# Fitting an antibody to OB0454

The antibody covers a largely helical surface of UPF0178 protein OB0454 from Oceanobacillus iheyensis, taking in a lysine-rich loop, an acidic helix end and a strand bearing a phenylalanine. Nothing here is measured: all structures and outcomes are computed predictions.

Target: MKVYVDADACPVKDIIIKESGKQNIAVTLVTSLSHYSLHEHPSHVETIYVDTGADAADYRIMQLANKGDIIVTQDYGLASLALAKGCYVLHHKGFAYTNHNIDQLLQSRYLSAKERKSGKRTKGPKALTEEDRINFNQLFLQYITK

Starting antibody Fv: VH: QVQLQESGPGLVKPSETLSLTCTVSGFLDEDDKYHWVRQAPGKGLEWLGVINLIGIIEYNTPFTSRLTISVDTSKNQFSLKLSSVTAADTAVYYCARQDSDESEHWGQGTLVTVSS VL: EIVLTQSPDFQSVTPKEKVTITCRASQSVEKLLHWYQQKPDQSPKLLIKHTSKLESGIPSRFSGSGSGTDFTLTINSLEAEDAATYYCQQSYLGRRTFGQGTKLEIK

Modelled complex:
Amino acid sequence: MKVYVDADACPVKDIIIKESGKQNIAVTLVTSLSHYSLHEHPSHVETIYVDTGADAADYRIMQLANKGDIIVTQDYGLASLALAKGCYVLHHKGFAYTNHNIDQLLQSRYLSAKERKSGKRTKGPKALTEEDRINFNQLFLQYITK
Amino acid sequence: QVQLQESGPGLVKPSETLSLTCTVSGFLDEDDKYHWVRQAPGKGLEWLGVINLIGIIEYNTPFTSRLTISVDTSKNQFSLKLSSVTAADTAVYYCARQDSDESEHWGQGTLVTVSS
Amino acid sequence: EIVLTQSPDFQSVTPKEKVTITCRASQSVEKLLHWYQQKPDQSPKLLIKHTSKLESGIPSRFSGSGSGTDFTLTINSLEAEDAATYYCQQSYLGRRTFGQGTKLEIK
């Protein structure tokens, strides 16, 4: 079991790195060069930089991930593909993507994108709440400790 | 300042679908969570489910087969449908908004009676 | 499903006394345990979130403590307006449940 992170906008990398390290589980952070960082990571963590393009990280993650691996992403398209491959897929707000919820999630994303284009909403994602961080931590533990 | 108002039929026949709408003053924020809670007369509170605009939907386990929560952002509304109702579904139904700072705003509740 | 069991179900108390209500969860909910007050014919009102964080506008005589499975709501000098039913609620992993409630009456 390995962990792949769509890292460009992942606010829970600290949790993933900490908890995976305790279980000696390898983590691959996949990110664009626009998010380049000099931050050093523990030996169980590697970073892969991809070229520009909305789908470059998705393609790389799908190329690397196998059935039973864990993927952390906010991208519903990537989540759908990863679920079809038999991966476990987690959102940083503390929920798992499932075959039961993915269609509603995709529909909700369409409505949100349409609202932003109409100018009715001016906000992007907010910082995680305390509840969201705790729930992600506990959800991630459930998946890496069986 | 945020105000929520439940609306819908106060009487529903057994085996039919209970349908309620919650209207939120202002706009539906994609990072906020929108809850339905009910309370049978003389009984305790029962959480039904939650939705937000980024696609988190959770239902209380006993209701997963009968309950649908949905949102209409153009009307600043979120809705509840509960199918195949019985007298046990008679309750005051509350809607609530949980903000990103985790403060809460509740509607006044609306009584729905399931009776022939 | 996580079951929350409150104690006591009912308590008749004298003003100015200290009141303690407990909530036991069937499994750990970390600190994701909240307390609500409900007066007759009113909507529930959030008092305390995340075990011990007092909600804005709630009097300081209310406090919460605990962790994991065992939680306590304390009212340190009961006022007449505190006569109500009190509920604990957990929010662990996105699904919520309420305790059965504790009714407080004034003697």

HC and LC mark the antibody's heavy and light chains, and numbering is sequential along each chain. Each variant is made from and compared with the current lead, initially the starting design.

## 1. HC position 102

Q: What does HC Glu102 to Asn do in CDR-H3?

A: It is predicted to destabilize the complex. Despite lying near the like charges of target Glu130 and Glu131, the glutamate rests against target Thr129 and hydrogen-bonds to the Glu131 backbone. Asparagine only grazes Thr129 and the antibody shifts, so those contacts probably outweigh the repulsion.

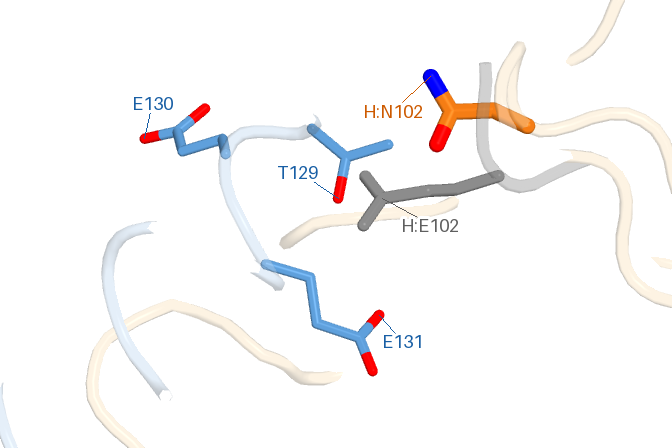
HC Glu102 to Asn, with the old side chain gray, the new one orange, and target Thr129, Glu130 and Glu131 blue. Throughout, dashed lines are the polar contacts of just the one model drawn; the discussion ignores those that don't recur across predictions.

## 2. HC position 55

Q: How does HC Gly55 to Tyr fare in CDR-H2?

A: The predicted complex is destabilized. Glycine lies lightly against target Tyr76, Leu105 and Ser108, whereas tyrosine packs against Ser108 and Ser112, hydrogen-bonding to the latter. Meanwhile CDR-H1 trades salt bridges and loses a backbone hydrogen bond, suggesting that accommodating the ring has costs elsewhere.

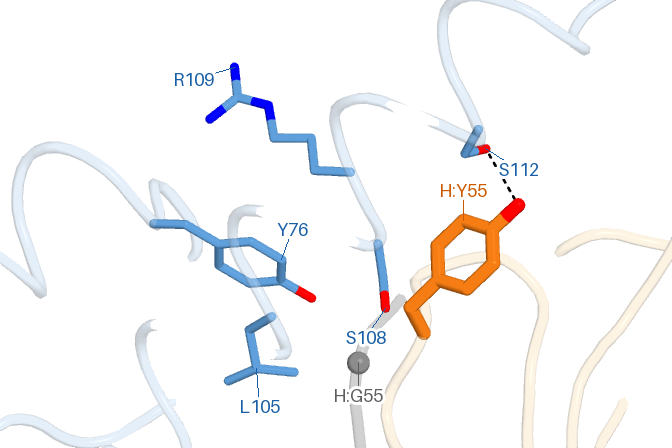
HC Gly55 to Tyr, with target Tyr76, Leu105, Ser108 and Ser112.

## 3. LC position 93

Q: What follows from LC Leu93 to Tyr in CDR-L3?

A: This mutation is predicted to destabilize the complex greatly. Leucine nestles against target Asn135, Gln138 and Leu139, and its backbone hydrogen-bonds to Asn135. Tyrosine may be too bulky here, but the variant cannot be placed reliably enough to tell.

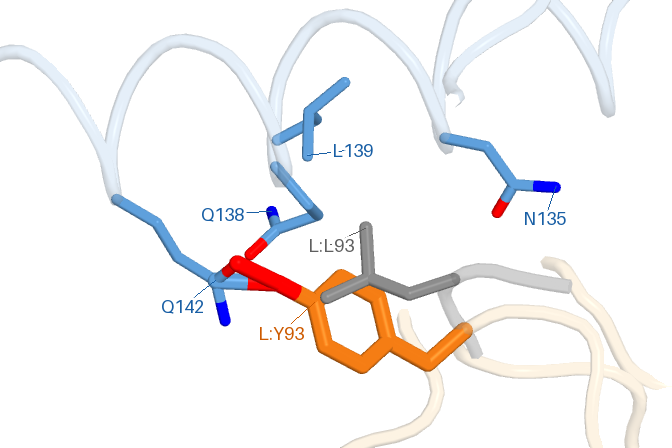
LC Leu93 to Tyr, with target Asn135, Gln138 and Leu139.

## 4. HC positions 53 and 56

Q: What if CDR-H2 takes both HC Leu53 to Tyr and HC Ile56 to Met?

A: Predicted stability is about the same. Tyrosine keeps the backbone hydrogen bond to target Ser108, leans on Ser112 and hydrogen-bonds to Glu115. Methionine retains target Phe95 but gives up Lys93. Two salt bridges to target Glu131 also disappear, perhaps offsetting the gains.

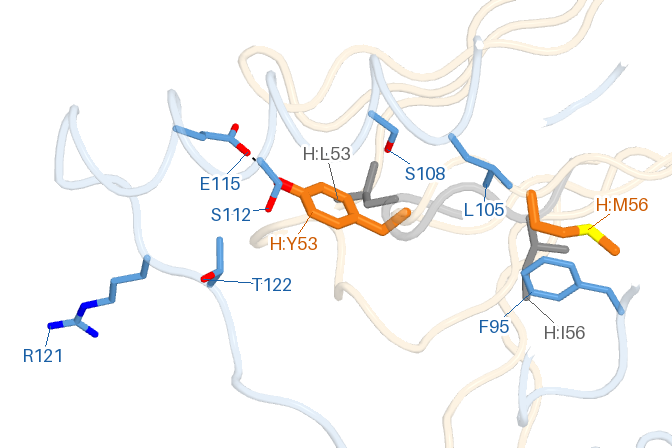
HC Leu53 to Tyr and HC Ile56 to Met, with target Phe95, Ser108, Ser112 and Glu115.

## 5. HC positions 28 and 100

Q: How do HC Leu28 to Ile in CDR-H1 and HC Ser100 to Thr in CDR-H3 act together?

A: They leave computed stability essentially unchanged. Isoleucine loses leucine's backbone hydrogen bond to target Arg121, while threonine adds target Thr129 to serine's contact with Lys126. The effects may cancel, or both may be small.

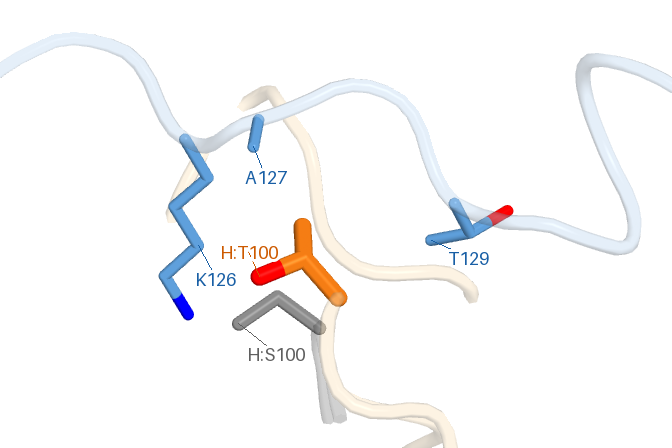
HC Ser100 to Thr, with target Lys126, Ala127 and Thr129.

## 6. HC position 52

Q: What comes of HC Asn52 to Phe in CDR-H2?

A: It is predicted to stabilize the complex greatly, and this variant becomes the current lead. Asparagine only brushes target Ser108, whereas phenylalanine packs against target Phe95. HC Leu53 also gains target Lys93 and Phe95, and HC Ile56 gains target Leu105. Fuller hydrophobic packing probably outweighs the salt bridge and hydrogen bond that HC Asp31 loses.

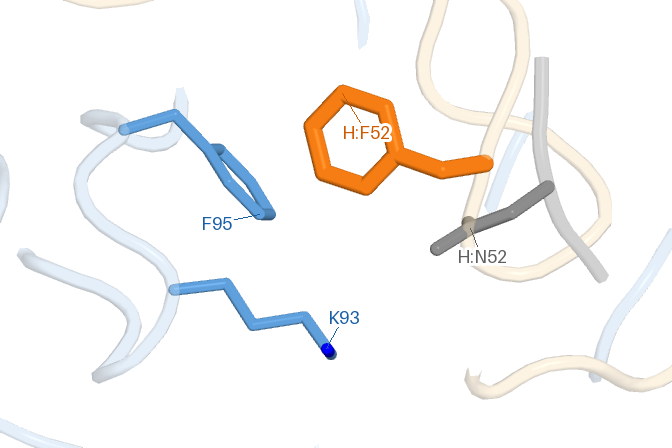
HC Asn52 to Phe, with target Lys93 and Phe95.

## 7. HC positions 53 and 101

Q: What happens with HC Leu53 to Gly in CDR-H2 plus HC Asp101 to Ser in CDR-H3?

A: The pair is predicted to stabilize the complex, and both are carried forward. Glycine gives up leucine's contacts with target His91, Lys93 and Phe95, and HC Phe52 also leaves Phe95. Instead, HC Ile54 settles onto Lys93 and Phe95, possibly helped by a more flexible loop. Neither residue at HC 101 steadily touches the target, but neither mutation can be credited alone.

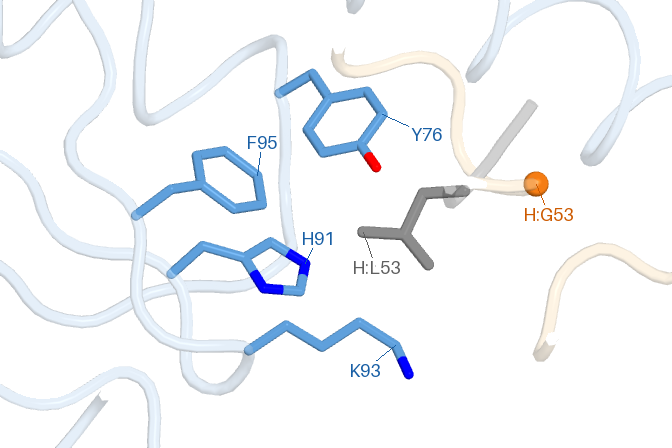
HC Leu53 to Gly, with target Tyr76, His91, Lys93 and Phe95.

## 8. HC position 100

Q: What does HC Ser100 to Thr do by itself?

A: The modelled complex is about as stable as before. Serine skims target Lys126 and Thr129, while threonine sits more firmly against Lys126. Its extra methyl group apparently adds little.

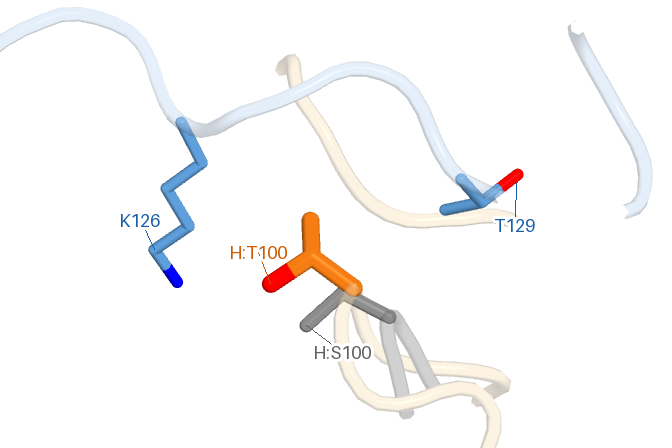
HC Ser100 to Thr, with target Lys126 and Thr129.

## 9. HC position 29

Q: How does the complex respond to HC Asp29 to Ile in CDR-H1?

A: Destabilization is predicted. Aspartate forms a salt bridge with target Lys126, whereas isoleucine finds no lasting partner. HC Glu30 picks up a bridge to target Lys123, but HC Ile54 loses target Lys93 and Phe95. Both the missing charge and the lost packing may contribute.

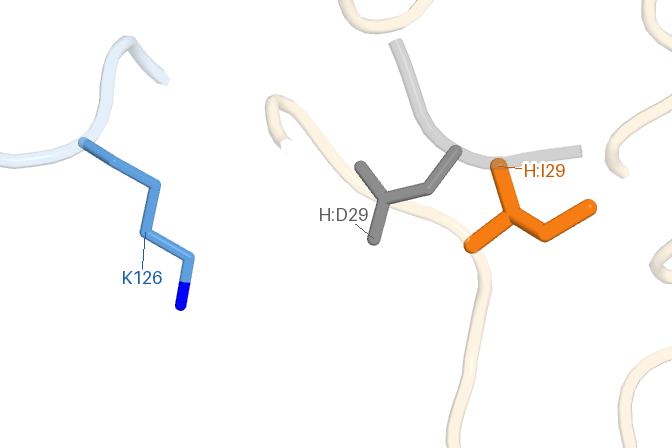
HC Asp29 to Ile, with target Lys126.

## 10. HC position 56

Q: What is the effect of HC Ile56 to Val in CDR-H2?

A: Predicted stability hardly moves. The shorter side chain loses target Asn101 but keeps Phe95 and Leu105, suggesting that these hydrophobic contacts matter more.

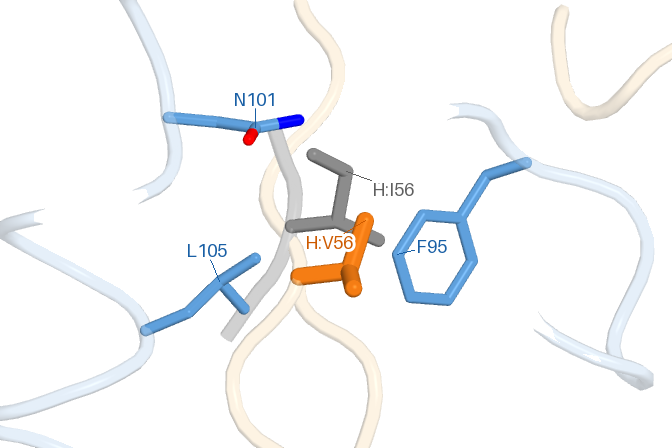
HC Ile56 to Val, with target Phe95, Asn101 and Leu105.

## 11. LC position 92

Q: How does LC Tyr92 to His fare in CDR-L3?

A: The mutation is predicted to be roughly neutral. Either ring lies against target Gln138, so the smaller one appears sufficient.

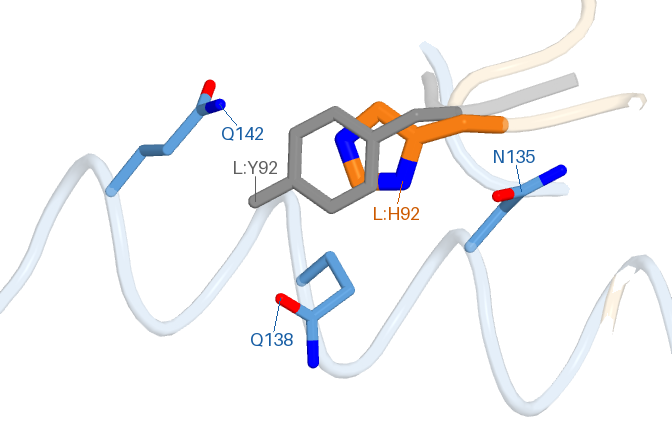
LC Tyr92 to His, with target Asn135, Gln138 and Gln142.

## 12. HC position 100 and LC position 94

Q: What if HC Ser100 to Thr accompanies LC Gly94 to Asn in CDR-L3?

A: No appreciable change in stability is predicted. Threonine, like serine, only grazes the target loop around Thr129. Glycine brushes target Asn135, and asparagine extends that faint contact to target Lys93, Gly94 and Glu131 without forming a firm interaction.

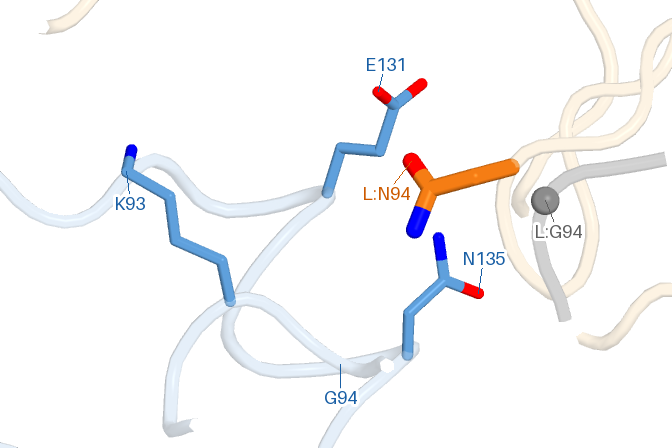
LC Gly94 to Asn, with target Lys93, Gly94, Glu131 and Asn135.

## 13. LC position 30

Q: What follows from LC Glu30 to Val in CDR-L1?

A: Valine is predicted to stabilize the complex slightly and joins the current lead. Both side chains rest against target Ile134 and Gln138, so the contacts alone do not explain the gain. A nonpolar group may suit Ile134 better.

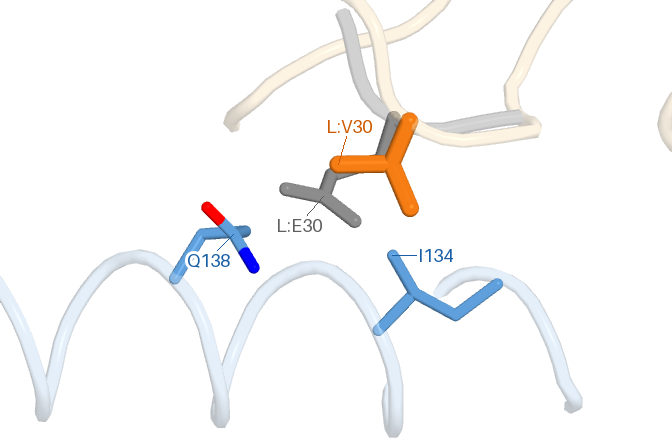
LC Glu30 to Val, with target Ile134 and Gln138.

## 14. LC position 92

Q: What does LC Tyr92 to Leu do?

A: Computed stability stays about level, and tyrosine is retained. Leucine keeps the packing against target Gln138 without tyrosine's hydrogen bond to it, suggesting that neither that bond nor a ring is essential.

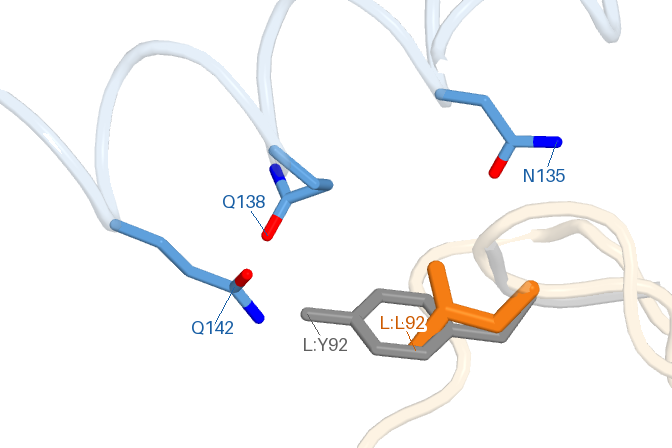
LC Tyr92 to Leu, with target Asn135, Gln138 and Gln142.

## The resulting design

The best design overall combines HC Asn52 to Phe, HC Leu53 to Gly, HC Asp101 to Ser and LC Glu30 to Val. Together they are predicted to stabilize the complex greatly relative to the start.

Final antibody Fv: VH: QVQLQESGPGLVKPSETLSLTCTVSGFLDEDDKYHWVRQAPGKGLEWLGVIFGIGIIEYNTPFTSRLTISVDTSKNQFSLKLSSVTAADTAVYYCARQDSSESEHWGQGTLVTVSS VL: EIVLTQSPDFQSVTPKEKVTITCRASQSVVKLLHWYQQKPDQSPKLLIKHTSKLESGIPSRFSGSGSGTDFTLTINSLEAEDAATYYCQQSYLGRRTFGQGTKLEIK

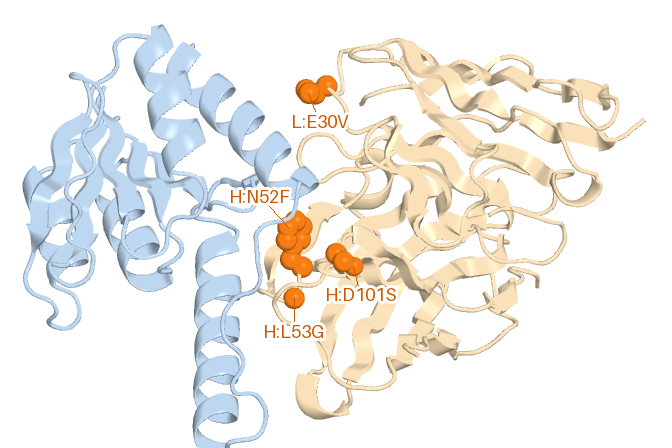
The whole final complex, with the target pale blue, the antibody pale orange and the side chains that differ from the start as orange spheres.

## What this target wants

The predictions favor hydrophobic CDR-H2 side chains around target Phe95 and Leu105, supplied by HC Ile54 and by isoleucine or valine at HC 56. They also favor HC Phe52, although its direct contact does not persist, and HC Gly53 paired with HC Ser101.

At the charged patches, they favor HC Asp29 facing target Lys126 and HC Glu102 reaching the backbone of target Glu131. The final model also retains salt bridges from HC Glu30 to target Arg116 and from HC Lys33 to target Glu131 and Asp132, though neither antibody position is varied.

Along the target helix from Ile134 to Leu139, they favor LC Leu93 and, slightly, LC Val30, while LC 92 accepts tyrosine, histidine or leucine. They argue against tyrosine at LC 93 above all, and also against tyrosine at HC 55, isoleucine at HC 29 and asparagine at HC 102.